Substitutions in a nanobody modelled against a Streptomyces peptidase inhibitor

The starting design was a 120-residue nanobody that met its target, a Streptomyces peptidase inhibitor, through all three CDR loops. All effects described here were judged at the interface of computationally predicted structures, not measured.

Target sequence: MRMRLFALLGATLIATLPLTTQTASAATRCASGKICTWQKADFGGTKHTYGKDNGCYPRSGRSVSNQSGKLITVYKDASCYGSHFDIKPGHYSDKTPWPVKSMAVWG

Starting nanobody: DVQLVESGGGLVQAGGSLGLSCAASGTSSKIFIMGWYRQAPGKQREMVATSYTGGATDYADSAKGRFTISRDNAKNTVYLQMNSLKPEDTAVYYCNYLTFINRGKTKRYWGQGTQVTVSS

Predicted structure:
């Protein structure tokens, strides 16, 4: 959760309610050592939290946070197949180009 | 090199059942997944069932409720129990083995295929 749009709104003194808890804390609420996915973009909707054991897993989402310390790859198709891209340790995607259906975790 | 040997294909009447198996040999990785794909004439190969790391399973919509994937890790063997077969299930069924190599790379192996024919 490093959405800084709300920091700009804070410059309007009193009128802003902080939304950082929802968007920014969804990203930061992926605990160290874990991988998190959300049903919706921008870390919204149902959240799932996973460990960091190496392997291929049926994991779905439209946003992903990788706090595992390991490289992960997210895939468009089941069985770690099809279009894919990597998410480096400590990084995240606030909106994947397609719904993720599977994920590889690398040692 | 990984080699995959499928067995269990054949001719069966609609409504019948068939069990497929696939044994992997030459494996050097403890982290892998296995599954079944199929290809009907003129169509693209499609996933049927996958047995993932840690034992989770996934199925194509056309297979849910009728097919069951299982695996025996001690034998490096994956099974597909197919029940309530339909003519639309007619295809060559391929065993698939995915292993992790290193640095974000996988290698995917395919069996030779076994024909399943479902007569109406």
């Amino acid at each position: 959760m490093r959405m800084r749009l709300f920091a700009l709104l804070g410059a309007t003194l009193i009128a802003t309610l902080p939304l950082t808890t929802q968007t920014a804390s969804a990203a930061t609420r992926c605990a160290s050592g874990k991988i998190c996915t959300w049903q919706k973009a921008d870390f919204g909707g149902t959240k799932h939290t996973y460990g960091k054991d190496n392997g291929c897993y049926p994991r779905s989402g439209r946003s992903v946070s990788n706090q595992s310390g390991k490289l992960i790859t997210v895939y468009k198709d089941a069985s770690c197949y099809g279009s894919h891209f990597d998410i480096k340790p400590g990084h995240y995607s606030d909106k994947t180009p397609w719904p993720v259906k599977s994920m590889a975790v690398w040692g | 090199d990984v080699q995959l040997v499928e067995s269990g294909g054949g001719l069966v009447q609609a409504g019948g059942s068939l069990g497929l198996s696939c044994a992997a040999s030459g494996t050097s990785s403890k982290i892998f997944i296995m599954g079944w794909y199929r290809q009907a004439p003129g169509k693209q190969r499609e996933m049927v069932a996958t047995s993932y790391t840690g034992g989770a399973t996934d199925y194509a919509d056309s297979a849910k409720g009728r097919f069951t994937i299982s695996r025996d890790n001690a034998k490096n063997t994956v099974y597909l129990q197919m029940n309530s077969l339909k003519p639309e299930d007619t295809a060559v069924y391929y065993c698939n083995y995915l292993t992790f190599i290193n640095r974000g790379k996988t290698k995917r192996y395919w069996g030779q295929g076994t024909q399943v024919t479902v007569s109406s």

Numbering is sequential along each chain, not by an antibody scheme. CDR1 lay against target Asn54, Cys56 and Ser79. CDR2 covered the target strand from Gly55 to Pro58 and hydrogen-bonded to the backbones of Cys56 and Ser79. CDR3 reached target Gly55, Cys56, Ala104, Trp106 and the Ser79–Tyr81 loop. Each candidate was made from, and compared with, the best design so far, the incumbent.

With phenylalanine in place of Tyr52 in CDR2, the modelled interface deteriorated. The ring still met target Cys56, Tyr57, Pro58 and Ser79, but the hydrogen bond to the Ser79 backbone vanished, as did binder Thr50's contact with Ser79. The missing hydroxyl probably served as an anchor.

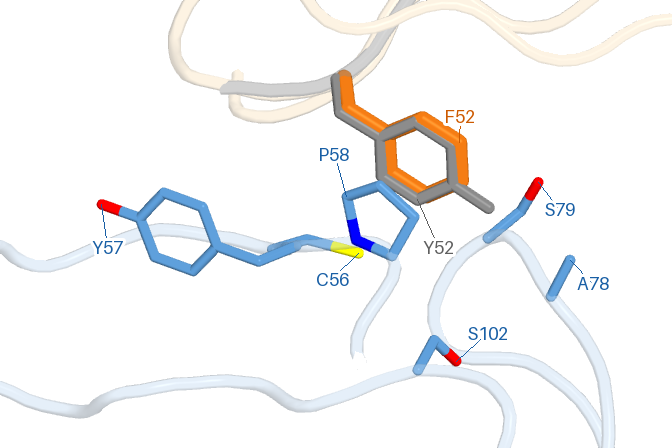
Phenylalanine (orange) in place of Tyr52 (gray), with target residues in blue, including Cys56, Tyr57, Pro58 and Ser79. Here and below, any dashes link polar atoms that lie close in one sampled model; the discussion ignores those that don't recur across predictions.

Leucine in place of Tyr52 ranked far lower, and the complex could not be modelled reliably. Leucine offers neither hydroxyl nor flat ring, suggesting that hydrophobicity alone was insufficient here.

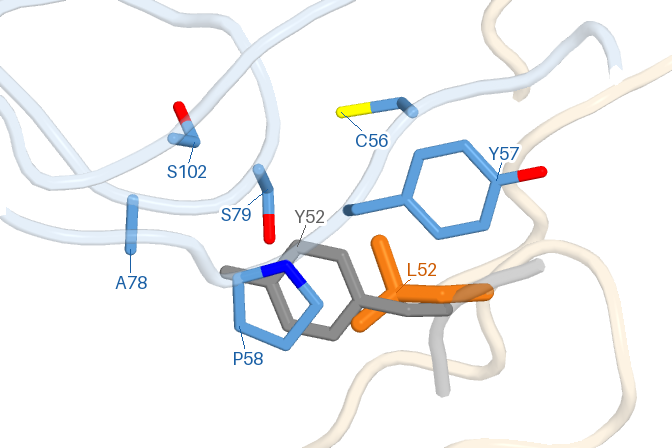
Leucine in place of Tyr52, near target Cys56, Tyr57, Pro58 and Ser79.

Valine in place of Phe100 in CDR3 was predicted to be deleterious. Phenylalanine had spanned target Gly55, Cys56, Ala104 and Trp106, whereas valine reached only Trp106, and binder Thr50 lost touch with target Ser79. Valine was presumably too short for this patch.

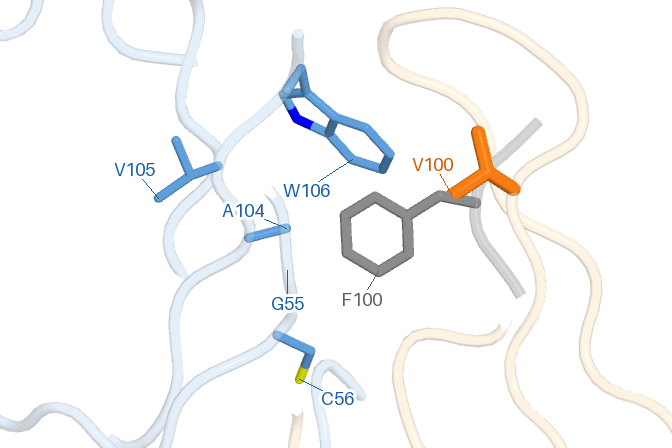
Valine in place of Phe100, near target Gly55, Cys56, Ala104 and Trp106.

Aspartate in place of Tyr52 made the modelled interaction much weaker, leaving no trustworthy placement of the nanobody. A short, charged side chain probably could neither cover target Cys56 to Pro58 nor reproduce the bond to Ser79.

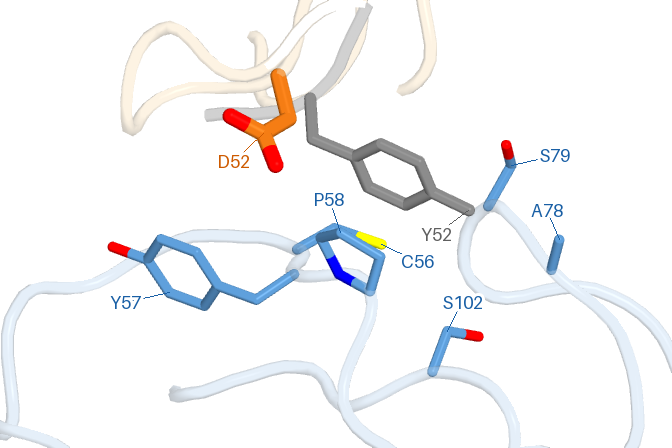
Aspartate in place of Tyr52, near target Cys56, Tyr57, Pro58 and Ser79.

The candidate with leucine in place of Arg108 in CDR3 ranked far lower, and its position on the target was uncertain. Arginine had hydrogen-bonded to the backbones of target Ser79 and Cys80 while lying against Tyr81. Leucine's side chain cannot donate such bonds, which may explain the loss.

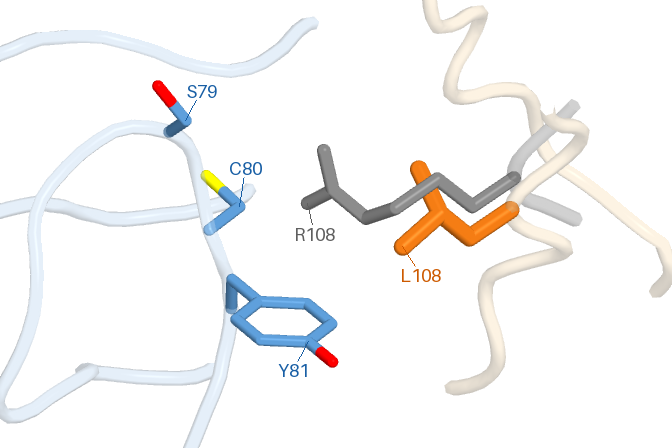
Leucine in place of Arg108, near target Ser79, Cys80 and Tyr81.

Valine in place of Thr106 in CDR3 was predicted to be neutral. These similarly shaped residues both touched target Trp106, so the hydroxyl appeared dispensable.

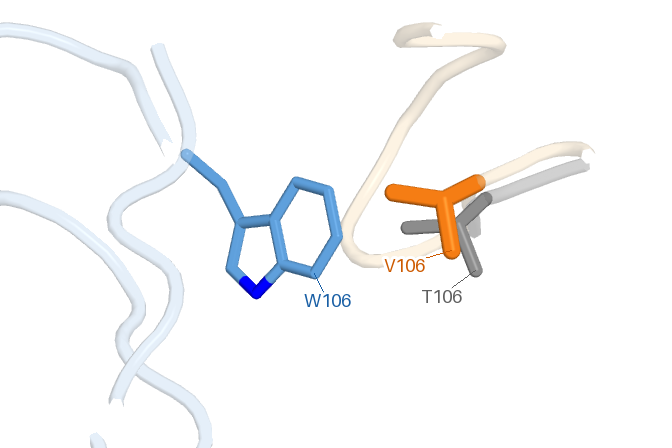
Valine in place of binder Thr106, beside target Trp106.

With leucine in place of Thr106, the modelled interface improved, and this candidate became the incumbent. The partner remained target Trp106, but leucine reaches farther than threonine or valine and may have covered the indole ring better.

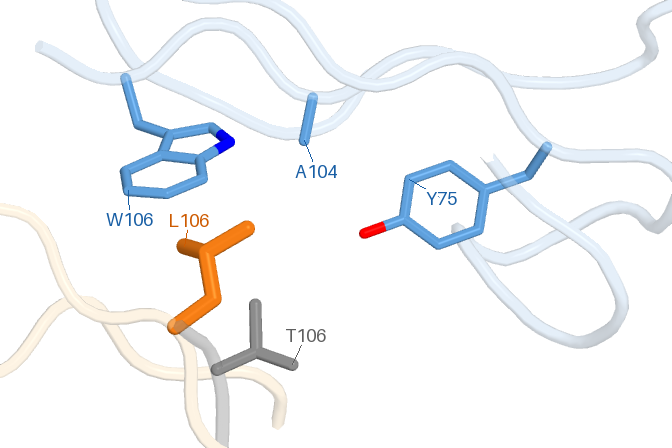
Leucine in place of binder Thr106, near target Tyr75, Ala104 and Trp106.

Arginine in place of Phe100 left the ranking essentially unchanged. In the new incumbent, Phe100 touched only target Trp106; arginine kept that contact, and binder Lys30 gained a hydrogen bond to the target Asn54 backbone. Arginine's length, or the narrower role this position now had, could explain why it was tolerated when valine had not been.

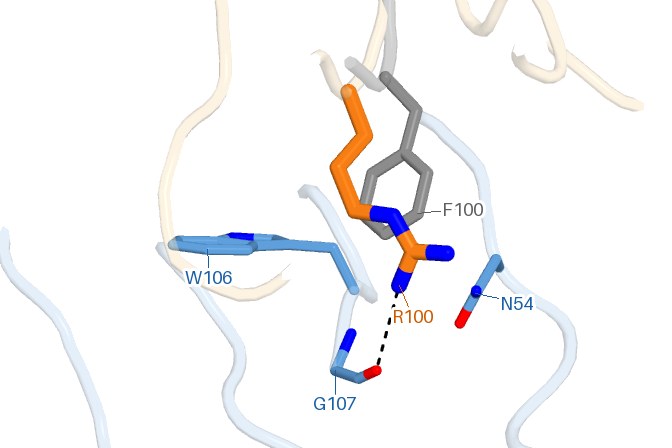
Arginine in place of Phe100, near target Asn54, Trp106 and Gly107.

Tryptophan in place of Phe32 in CDR1 made the modelled interaction stronger and was carried forward. Phe32 by then lay against target Asn54, Gly55, Cys56 and Trp106, much of the patch first covered by Phe100. Tryptophan kept the same partners, and its broader ring plausibly covered them more fully.

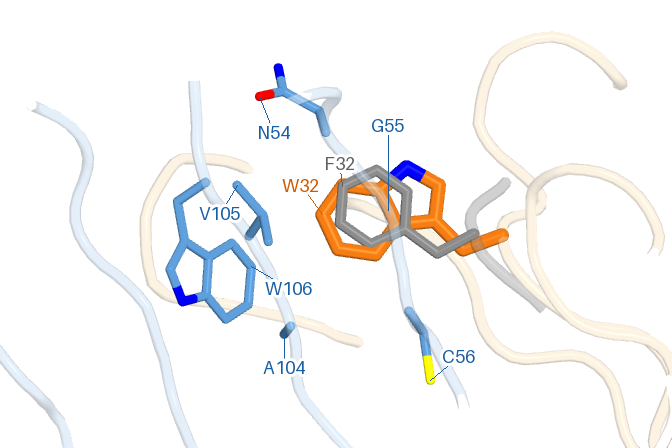
Tryptophan in place of Phe32, near target Asn54, Gly55, Cys56 and Trp106.

Valine in place of Ile33 in CDR1 was predicted to be beneficial and was retained. It kept isoleucine's contact with target Cys56 but relinquished Ser79, to which binder Arg108 gained a further hydrogen bond. Removing a methyl group may have made room for that bond.

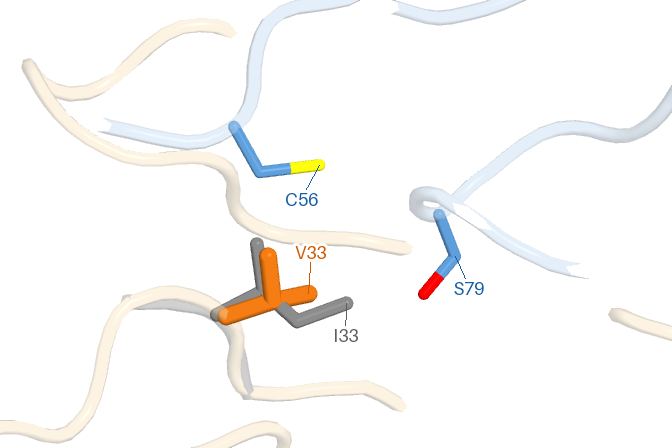
Valine in place of Ile33, near target Cys56 and Ser79.

Serine in place of Gly104 in CDR3 ranked about level with the incumbent. Serine met target Trp106, which glycine had only grazed, but binder Arg103 lost contact with target Leu71. The two changes may have cancelled.

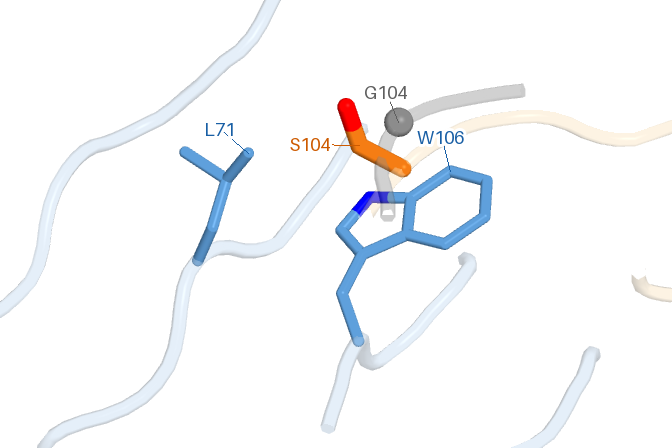
Serine in place of Gly104, near target Leu71 and Trp106.

With threonine in place of Asn102 in CDR3, the modelled interface held steady. Both residues had only marginal contact with target Trp106, so little was likely at stake.

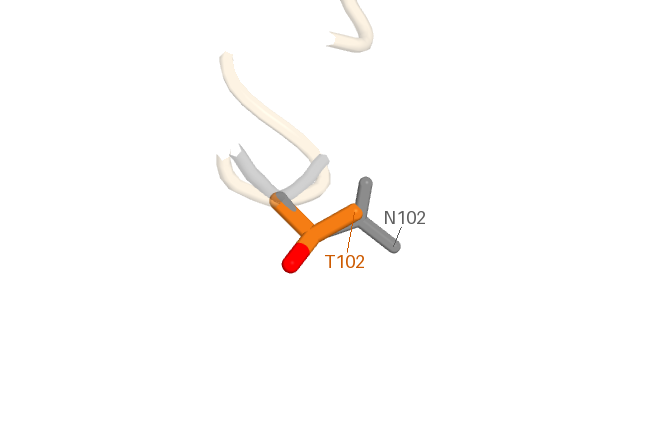
Threonine in place of Asn102, with no target residue near enough to show.

Tyrosine in place of Val33 was predicted to be strongly deleterious. It touched target Ser79 instead of Cys56, which binder Leu98 now met. Binder Tyr37 lost target Tyr81, Thr50 lost Ser79, and the added bond from Arg108 to Ser79 disappeared. The bulky ring seems to have pushed neighbouring contacts apart.

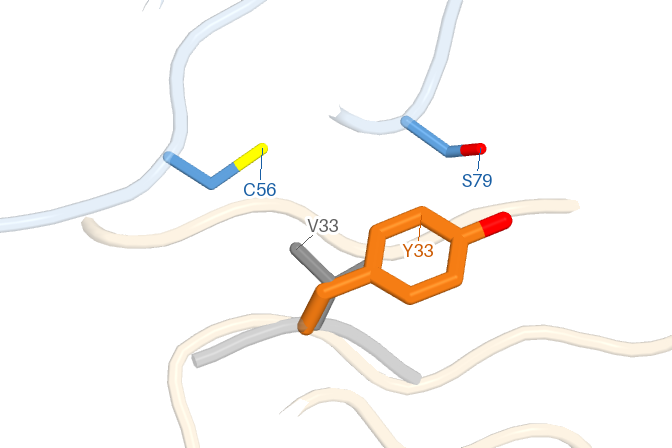
Tyrosine in place of Val33, near target Cys56 and Ser79.

Asparagine in place of Thr53 in CDR2 ranked lower. Like threonine, it touched target Gly55 and Tyr57 and hydrogen-bonded to the Cys56 backbone, but the separate bond between the two main chains was lost. Threonine's compact shape may have kept them aligned.

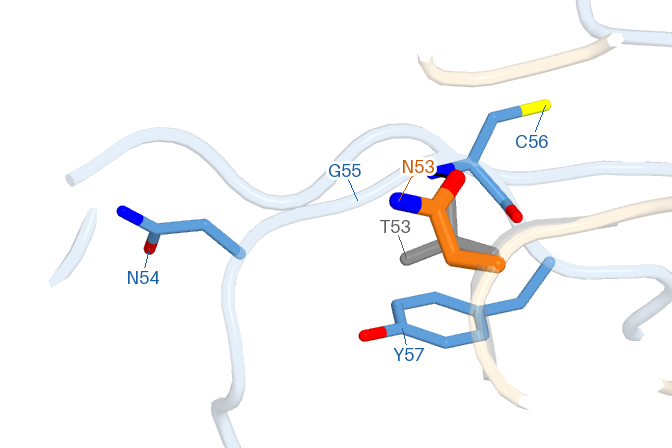
Asparagine in place of Thr53, near target Gly55, Cys56 and Tyr57.

Alanine in place of Arg103 in CDR3 was predicted to be neutral. Arginine's contact with target Leu71 gave way to a faint one with Trp106, implying that Leu71 contributed little.

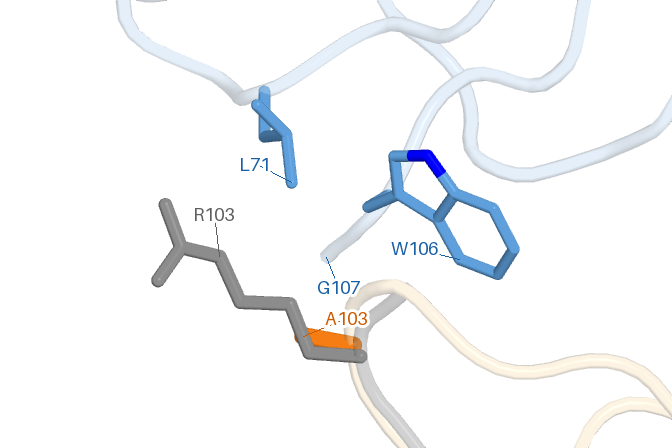
Alanine in place of Arg103, near target Leu71, Trp106 and Gly107.

Valine in place of Lys105 in CDR3 left the modelled interaction about as strong as before. Both residues only skirted target Trp106, and a new contact between binder Arg103 and that tryptophan brought no evident benefit.

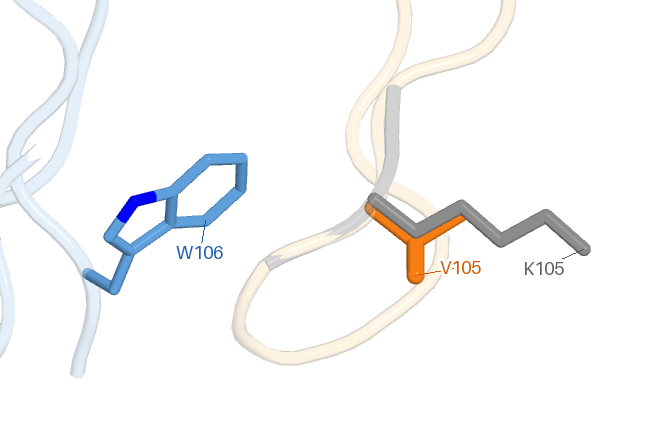
Valine in place of Lys105, near target Trp106.

With valine in place of Thr53, the modelled interface deteriorated. Contacts with target Gly55 and Tyr57 survived, but hydrogen bonding to Cys56 was lost entirely. Valine mimics threonine's shape without its hydroxyl; together with the asparagine result, this suggested that both features mattered.

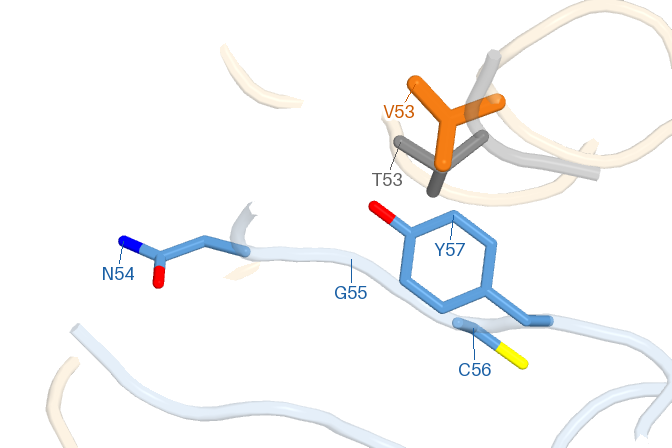
Valine in place of Thr53, near target Gly55, Cys56 and Tyr57.

Serine in place of Asp58 in CDR2 ranked much like the incumbent. Aspartate had only brushed target Ala78 and serine made no consistent contact, as expected of a peripheral position.

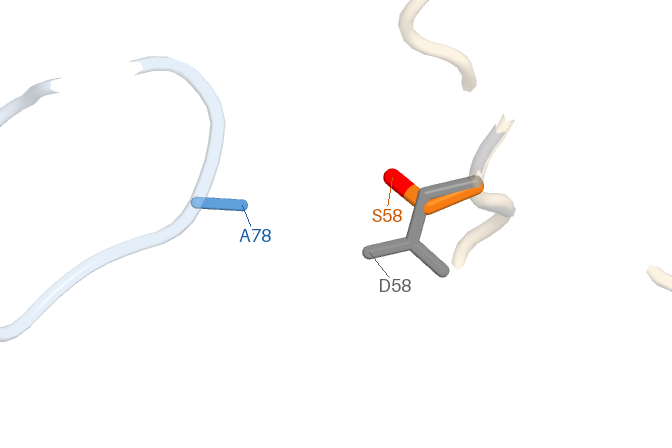
Serine in place of Asp58, near target Ala78.

The best design carried leucine in place of Thr106, tryptophan in place of Phe32 and valine in place of Ile33. It ranked far higher than the start, and its interface was predicted with confidence.

Final nanobody: DVQLVESGGGLVQAGGSLGLSCAASGTSSKIWVMGWYRQAPGKQREMVATSYTGGATDYADSAKGRFTISRDNAKNTVYLQMNSLKPEDTAVYYCNYLTFINRGKLKRYWGQGTQVTVSS

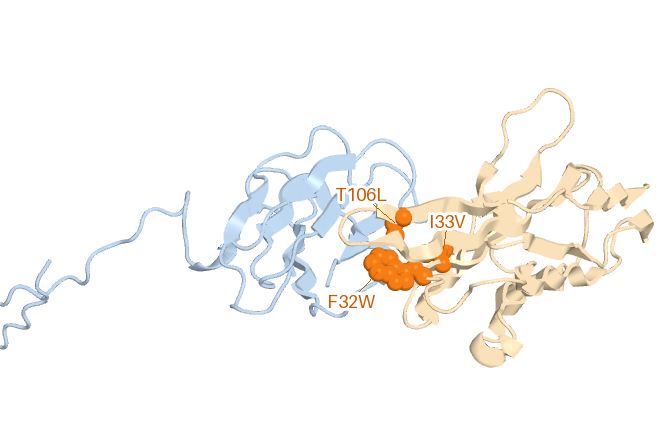
The final complex, with the target in pale blue, the binder in pale orange and the substituted side chains as orange spheres.

Against this target, the predictions favored backbone hydrogen bonds flanked by well-fitted hydrophobic side chains. The bonds came from binder Tyr52, with both ring and hydroxyl, at target Ser79; from Thr53 at target Cys56; and from Arg108 at target Ser79 and Cys80. Around target Trp106, the models preferred a broad aromatic at binder position 32 and leucine's reach at 106, while position 33, beside target Cys56, suited a small hydrophobic residue. Binder framework residues Tyr37 and Trp110 also met target Tyr81, though neither was varied. Binder positions 58 and 102 to 105 accepted the substitutions tried without gain. The predictions argued against replacing the hydrogen-bonding residues, adding bulk at position 33 and, at least in the starting design, shortening Phe100.